Designing an antibody Fv against Mediator subunit 31

A glutamate on a helix of the target, approached by lysine, histidine and aromatic rings from the antibody, marks this site on Kluyveromyces lactis Mediator of RNA polymerase II transcription subunit 31. All structures and outcomes here are computed predictions, untested by experiment.

Target sequence: MSQQASTELTIEEGELPTRFEIELEFVQSLANIPYVTYLLTQLQLWQDPKFKRYLKYLEYWHEPEYAQCIVYPNSLFVLKLLNTLFEGSTVNENGVLEGCEHVPRILQTQGTQWMNEMVERWRE

Starting Fv: VH: QVQLVQSGAEVKKPGASVKVSCKAFGYISSTDVYHWVRQAPGQGLEWVGWILRHNGGTNYAQKFQGRVTMTRDTSISTAYMELSRLRSDDTAVYYCARKFPPEGDRYYEEYWGQGTMVTVSS VL: DIQMTQSPSSVSASVGDRVTIACRASQSVGSYLNWYQQRPGKAPQLLIYAASTLHSGVPSRFSGSGSGTDFTLTINSLQPEDFATYYCQQTYSPPFTFGGGTKLEIK

In silico complex, binder last:
Amino acid sequence: MSQQASTELTIEEGELPTRFEIELEFVQSLANIPYVTYLLTQLQLWQDPKFKRYLKYLEYWHEPEYAQCIVYPNSLFVLKLLNTLFEGSTVNENGVLEGCEHVPRILQTQGTQWMNEMVERWRE
Amino acid sequence: QVQLVQSGAEVKKPGASVKVSCKAFGYISSTDVYHWVRQAPGQGLEWVGWILRHNGGTNYAQKFQGRVTMTRDTSISTAYMELSRLRSDDTAVYYCARKFPPEGDRYYEEYWGQGTMVTVSS
Amino acid sequence: DIQMTQSPSSVSASVGDRVTIACRASQSVGSYLNWYQQRPGKAPQLLIYAASTLHSGVPSRFSGSGSGTDFTLTINSLQPEDFATYYCQQTYSPPFTFGGGTKLEIK
């Protein structure tokens, strides 16, 4: 009566990404402003205290040893911007963040403004 | 718990090379960075370089560039520093220090090996 | 390279005293500044990183302050085990240079 196994995981040893690889991929994805805006608004991460802590934790990617691995340097700018925007927010009695309802809009606006400023610089 | 054990003392002649090992025990992280720091007798601390566990990426202080090679073997959680063309002023204790961010919180842990005395004399 | 200057080079103090040690960087290092304690014959141990954050297990009588170019390590209510040499280190830009050290002696 053995049974069949098999919905065993299709992931085998050596196929799992390391913590380093997962965090590097995520930090670099922050350069994609539409993607981050999706995370914040559609997954409600703008009010999630765990997401705030995770972004704060990822600040170590600014350390030179880790920053050398970043291919998209705007990733670190967006990481810092998000942590700045979450600064001062507090957890309320319902377990969600207050004081950061405007974060998705500001992120989207700042990204657009930054791109426009780069285009103007390229003119001369 | 977390511990770094370095290879034993070495006595070398000028012109030779030395390879010091640093083995990590306890918690091992894919985010590990190994720094090497030396201290000449009676002197202060001097940074030699780093090696990142994940991809072997290195950065060396300019004064050692061309003479130092850092490597690691992830299968045995061991970092190595090799210094070539030794001179008498390379006589020092060589320390490894392991740095990593604990997952989930924003503080670093950093632990040092016991040091390896390298004496270069003719 | 960023030069780190510590002062004083040595200080004599008594148990229970408050001691401050200064570290100055030749250019801004933000808050990328570590403090280390080295007891005679032992490896250095990290006390404080990011200018003011205590490393795990470090007693609260140690504190760090400063940003940019000027930094201070303070030891409140000095204990016998605190007599050691103290080093600052910038971790802003490689090479990660150390200060010259401050030897704290019992008197």
């Amino acid at each position: 009566m053995s049974q069949q196994a098999s919905t065993e995981l299709t992931i085998e040893e050596g196929e799992l990404p390391t913590r380093f690889e997962i965090e590097l991929e995520f930090v670099q994805s922050l350069a994609n402003i539409p993607y981050v805006t999706y995370l914040l608004t559609q997954l409600q991460l703008w009010q999630d205290p765990k997401f705030k802590r995770y972004l704060k934790y990822l600040e170590y990617w600014h350390e030179p040893e880790y920053a050398q691995c970043i291919v998209y340097p705007n990733s670190l700018f967006v990481l810092k911007l998000l942590n700045t925007l979450f600064e001062g927010s507090t957890v309320n009695e319902n377990g969600v963040l207050e004081g950061c309802e405007h974060v998705p809009r500001i992120l989207q606006t700042q990204g657009t403004q930054w791109m426009n400023e780069m285009v103007e610089r390229w003119r001369e | 718990q977390v511990q770094l054990v370095q290879s034993g003392a070495e006595v070398k002649k000028p012109g030779a090379s030395v390879k010091v090992s640093c083995k990590a025990f306890g918690y091992i992280s894919s985010t590990d960075v190994y720094h090497w720091v030396r201290q000449a007798p009676g002197q202060g601390l001097e940074w030699v370089g780093w090696i990142l566990r994940h991809n072997g990426g290195t950065n060396y202080a300019q004064k050692f560039q061309g003479r130092v090679t850092m490597t690691r073997d992830t299968s045995i959680s061991t970092a190595y520093m090799e210094l070539s063309r030794l001179r008498s002023d390379d006589t020092a204790v060589y320390y490894c220090a392991r740095k990593f961010p604990p997952e989930g919180d924003r503080y670093y842990e950093e632990y040092w090996g016991q040091g390896t005395m390298v004496t270069v004399s003719s | 390279d960023i030069q780190m200057t510590q002062s004083p080079s040595s200080v004599s103090a008594s148990v229970g005293d408050r001691v401050t040690i200064a570290c100055r960087a030749s250019q801004s290092v933000g808050s990328y500044l570590n403090w280390y304690q080295q007891r005679p014959g032992k490896a250095p141990q990290l006390l404080i990183y990011a200018a003011s954050t205590l490393h795990s297990g470090v007693p609260s009588r140690f504190s760090g302050s400063g940003s940019g170019t000027d930094f201070t390590l303070t030891i409140n209510s000095l204990q016998p085990e605190d007599f050691a040499t103290y080093y600052c280190q910038q971790t802003y830009s490689p090479p990660f240079t150390f200060g010259g050290g401050t030897k704290l002696e019992i008197k």

Antibody residues are labelled HC (heavy chain) or LC (light chain) and numbered sequentially along each chain; unlabelled residues are the target's.

The glutamate is E65. At the start it hydrogen-bonds to HC H35, while HC K99 forms salt bridges with it and E63. HC W50 and LC F96 lie against P64 and E65. Nearby, CDR-H1 engages R19, F20 and Y66, and CDR-H3 reaches Y57 and Y60. This design is the first lead.

1. Relative to the current lead, HC S30Q, HC T31Y, HC Y108R and LC Y32N together weaken the predicted association. HC Y31 reaches E23 and Y60, and a salt bridge from HC R108 replaces the aromatic packing around E63. However, HC Y27 and HC S29 lose their hydrogen bonds to R19, and HC Q30 lacks the serine's bonds to the target backbone. These losses may outweigh the gains, though no single substitution can be blamed.

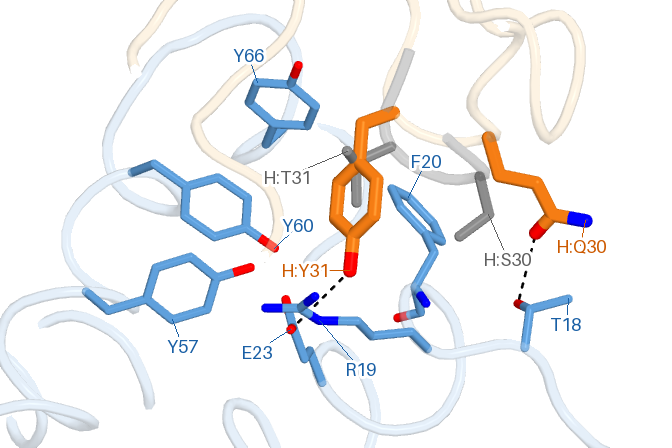
HC T31Y and HC S30Q, with old side chains gray and new ones orange, near target T18, R19, F20 and E23 in blue. In every panel, a dashed line is a polar contact in that particular model; a bond that most other predictions lack is treated as absent in the text.

2. If LC T91R goes ahead, the current lead is expected to be outperformed as a binder. The CDR-L3 threonine only grazes E63 and P64, whereas arginine forms a salt bridge with E65. A long, positive side chain appears to suit this acidic patch, and the substitution is carried forward.

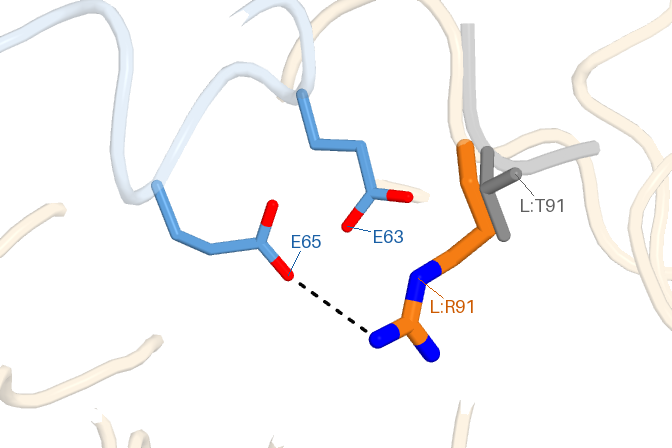
LC T91R with target E63 and E65.

3. Engineered into the current lead, HC F100Y roughly preserves predicted binding. Either ring at this CDR-H3 position makes only marginal contact with Y66, so the added hydroxyl seems to have little to do. New CDR-H1 contacts with L9, T10 and E12 bring no evident benefit, and the lead stays.

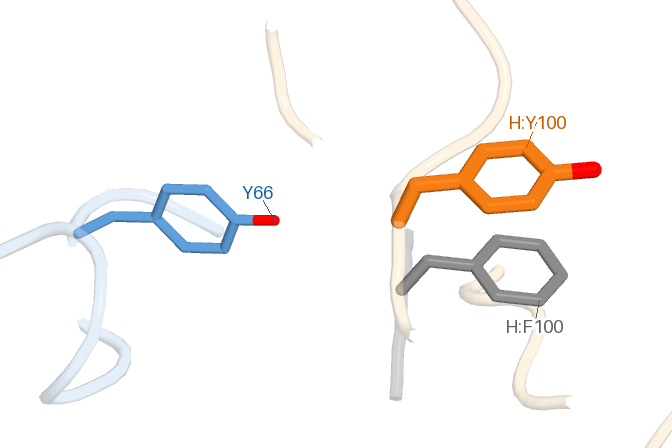
HC F100Y beside target Y66.

4. Relative to the current lead, HC T31I weakens the modelled association. Like threonine, isoleucine at this CDR-H1 position rests against R19 and F20 and bonds to Y66 through its backbone. The loop even gains backbone bonds to I11, so the contacts do not explain the decline.

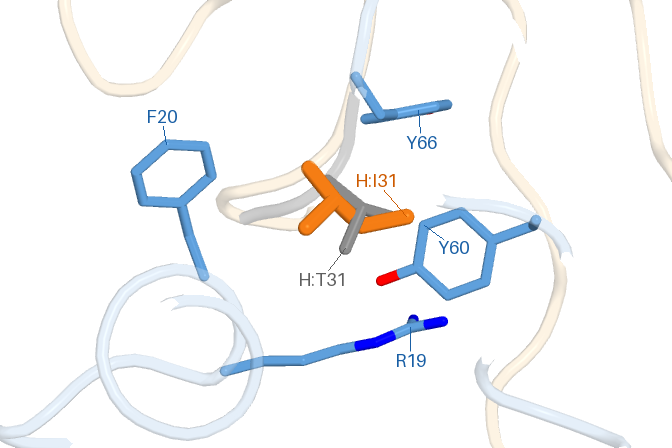
HC T31I near target R19, F20 and Y66, with the old binder laid onto the new pose.

5. If HC E103D goes ahead, the current lead is predicted to be about matched, so it stays. Shortening this CDR-H3 acid trades packing against R19 for contacts with M1 and S2. Chain ends are often mobile, so hydrogen bonds there may be worth little.

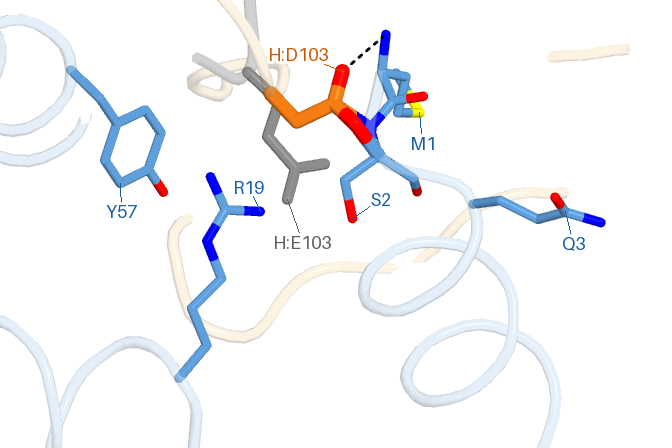
HC E103D with target M1, S2 and R19.

6. Engineered into the current lead, HC T58Y, HC E103F, HC G104Y and HC R106D loosen predicted binding. HC F103 adds Q4 and Y57 to the existing R19 contact, and the backbone of HC Y104 bonds to target R53. HC Y58 and HC D106 remain peripheral, like the residues they replace. The contacts reveal neither a cause nor a culprit.

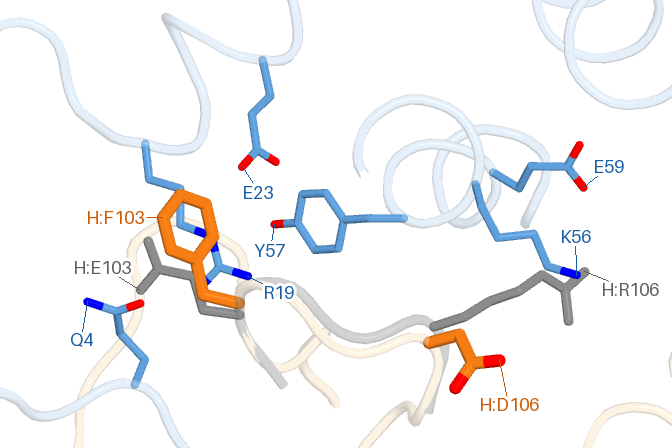
HC E103F and HC R106D near target Q4, R19, K56 and Y57.

7. Relative to the current lead, HC P101I strengthens the predicted association. Proline in CDR-H3 bonds to R19 through its backbone and leans on Y60. Isoleucine keeps both interactions and also reaches Y57 and Y66, probably because its branched hydrocarbon better fills the space among these rings. It joins LC T91R in the lead.

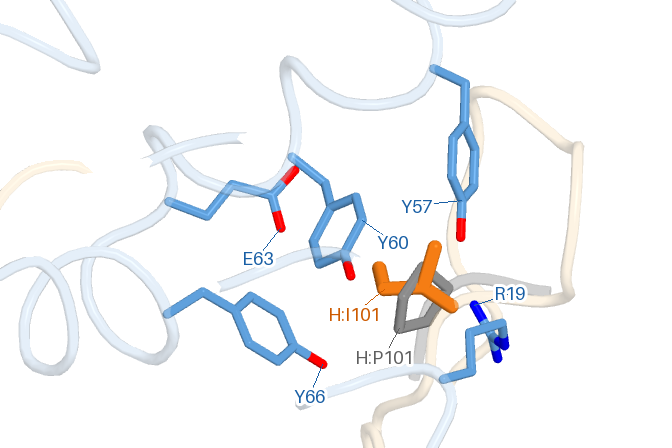
HC P101I among target R19, Y57, Y60 and Y66, with the old binder laid onto the new pose.

8. If HC G104I goes ahead, the candidate is expected to bind about as well as the current lead. Glycine only brushes Y57, and isoleucine finds no lasting partner. Elsewhere, HC D105 pairs with target R53 while HC E103 nears the like-charged E8, effects that may cancel. The lead is unchanged.

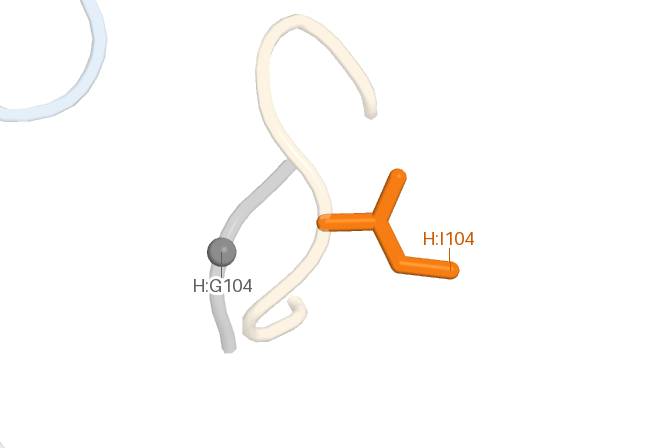
HC G104I, with the old binder laid onto the new pose and no target residue close enough to draw.

9. Engineered into the current lead, HC G26H, HC I101W, HC E103W and LC Y32L loosen modelled binding. HC W101 exchanges Y57 for E63, HC W103 merely retains the R19 contact, and HC H26 and LC L32 offer little or no contact. HC T31 also loses its packing against F20 and Y66. Added bulk may unsettle this aromatic patch, but the substitutions cannot be judged separately.

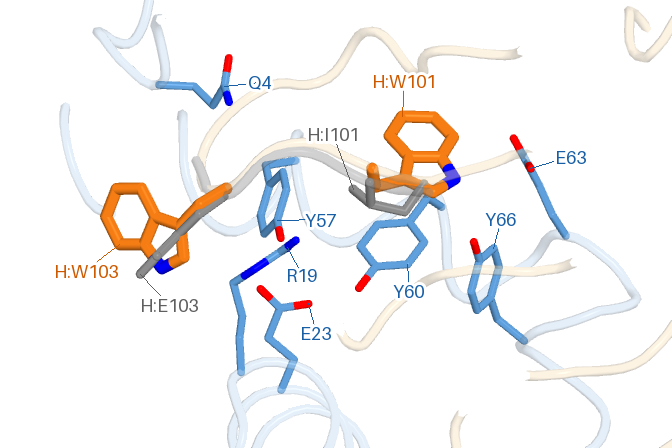
HC I101W and HC E103W near target R19, Y57, Y60, E63 and Y66.

10. Relative to the current lead, HC S29R weakens the computed association. The CDR-H1 serine hydrogen-bonds to E12 and R19, while arginine only skims E13. The backbone bond from HC I101 to R19 also disappears. A short hydroxyl apparently links these opposite charges in a way that a long cation cannot.

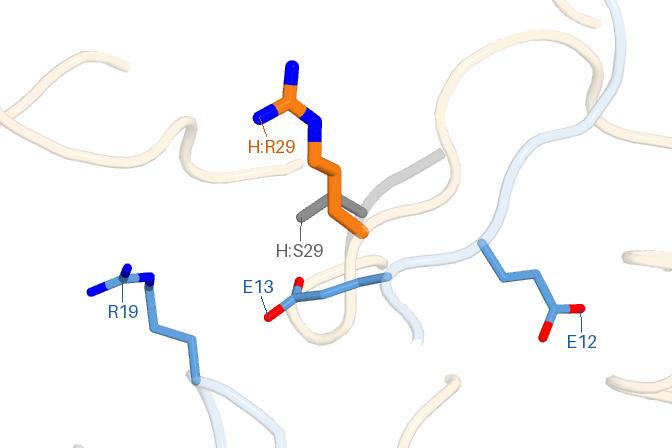
HC S29R with target E12, E13 and R19.

11. If HC W50R goes ahead, the current lead is predicted to remain the better binder by far. The CDR-H2 tryptophan covers P64, E65 and Q68. Arginine still touches E65 and hydrogen-bonds to Q68, but gives up P64, while HC L52 leaves F20. Even beside an acid, positive charge seems a poor replacement for this broad ring.

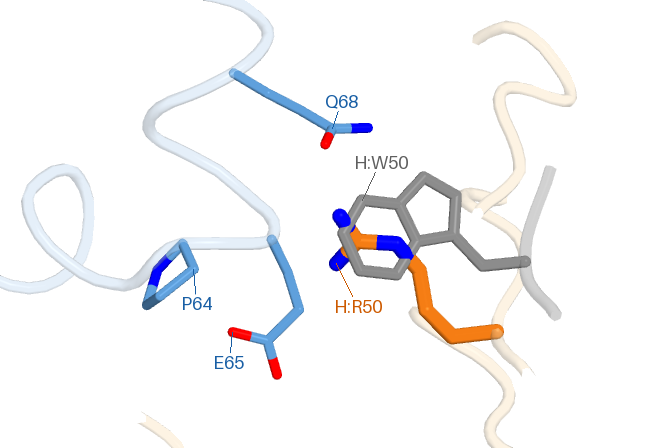
HC W50R with target P64, E65 and Q68.

12. Engineered into the current lead, HC T31M loosens predicted binding. Methionine keeps F20 and Y66 and extends to R19, Y60 and W61, but HC S29 loses its bond to R19. Every candidate with a larger residue here has fared worse, suggesting that small, polar threonine suits the loop better than extra packing does.

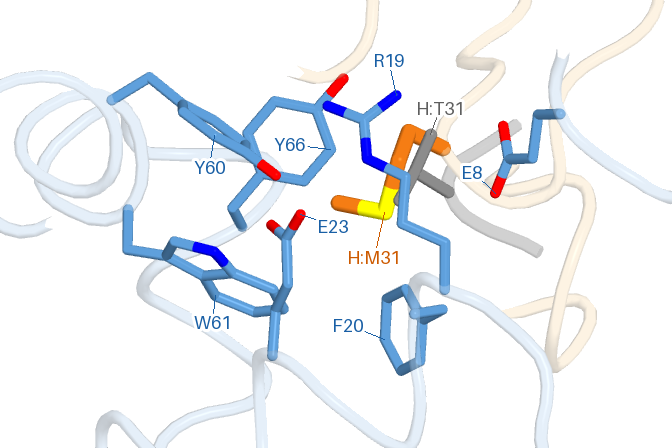
HC T31M among target R19, F20, Y60, W61 and Y66.

13. Relative to the current lead, HC H54S, HC E103Y, HC R106P and HC Y107G slightly strengthen the predicted association. HC Y103 lies against Y57 as well as R19, and HC P106 removes a positive charge near K56. HC S54 keeps F20 but releases E21, and HC position 107 has no stable contact before or after. Elsewhere, HC R53 pairs with E13 and HC N59 bonds to Q68, while HC T31 loses F20. Added packing and reduced repulsion may both help, and all four substitutions are carried forward as a group.

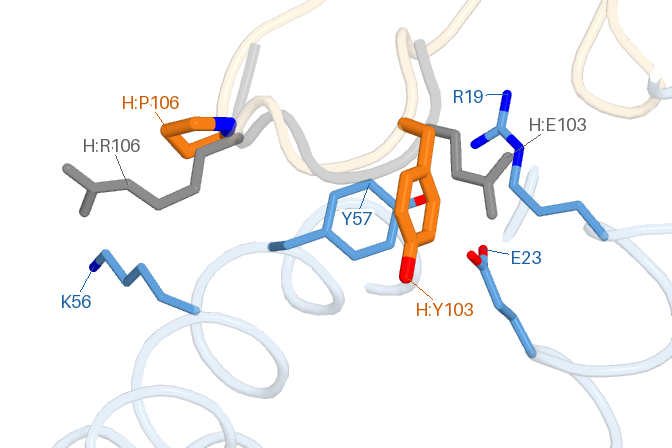
HC E103Y and HC R106P with target R19, E23, K56 and Y57.

14. If HC S29R goes ahead in this new background, the current lead is expected to remain the better binder. The hydrogen bonds to E12 and R19 vanish again. This time the arginine sits near R19, where repulsion is likely, and the salt bridge from HC R53 to E13 is lost.

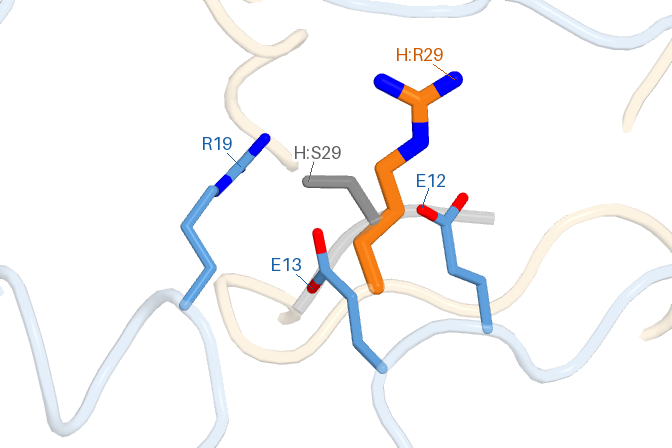
HC S29R near target E12, E13 and R19.

15. Engineered into the current lead, HC N55F, HC K99F, HC Y103W and LC R91M greatly loosen predicted binding. The antibody docks differently, with HC F55 against F51 and Y54, HC F99 against Y38, HC W103 near Y72 and W122, and LC M91 by Q42. Losing the salt bridges from HC K99 and LC R91 plausibly releases the acidic patch, although this candidate does not isolate that effect.

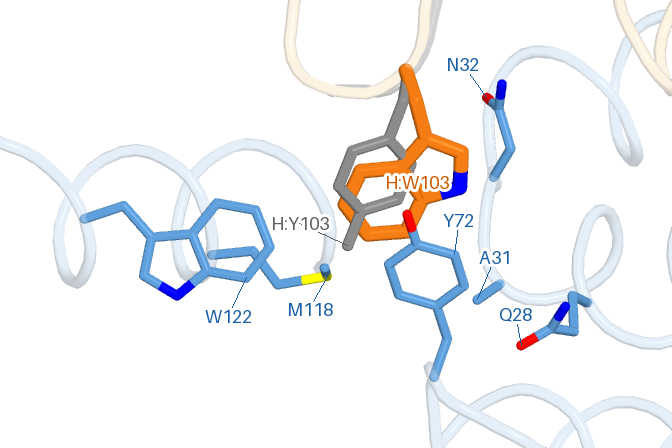
HC Y103W near target A31, N32, Y72, M118 and W122, with the old binder laid onto the new pose.

The best design is candidate 13, which is predicted to bind far better than the start and has a confidently modelled interface. It carries LC T91R, HC H54S, HC P101I, HC E103Y, HC R106P and HC Y107G.

Final Fv: VH: QVQLVQSGAEVKKPGASVKVSCKAFGYISSTDVYHWVRQAPGQGLEWVGWILRSNGGTNYAQKFQGRVTMTRDTSISTAYMELSRLRSDDTAVYYCARKFIPYGDPGYEEYWGQGTMVTVSS VL: DIQMTQSPSSVSASVGDRVTIACRASQSVGSYLNWYQQRPGKAPQLLIYAASTLHSGVPSRFSGSGSGTDFTLTINSLQPEDFATYYCQQRYSPPFTFGGGTKLEIK

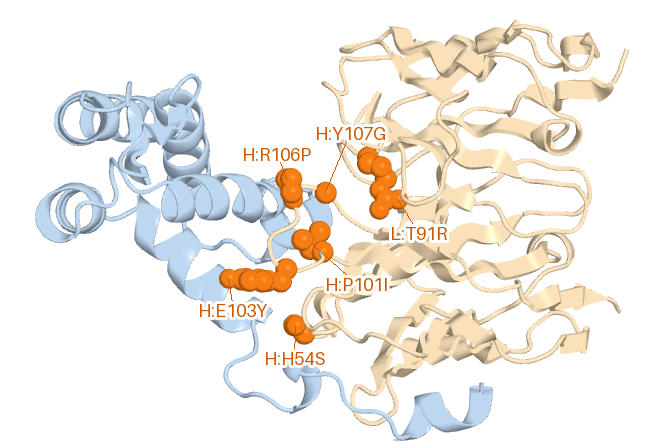
The final complex, with the target pale blue, the binder pale orange and side chains that differ from the start as orange spheres.

The predictions favor a binder that surrounds E65 with long positive side chains at HC 99 and LC 91, a hydrogen-bonding histidine at HC 35, and aromatic rings at HC 50 and LC 96 that also cover P64. Against Y60 and Y66 they favor a branched, medium-sized hydrophobic residue at HC 101. Small hydroxyl-bearing residues at HC 29 to 31 suit the surface formed by E12, R19, F20 and Y66. More tentatively, they favor tyrosine at HC 103 and no positive charge at HC 106.

They disfavor arginine at HC 29 or HC 50, larger residues at HC 31, and combinations that strip the salt bridges to E63 and E65. Extra contacts with the target's extreme N-terminus are no sign of stronger predicted binding.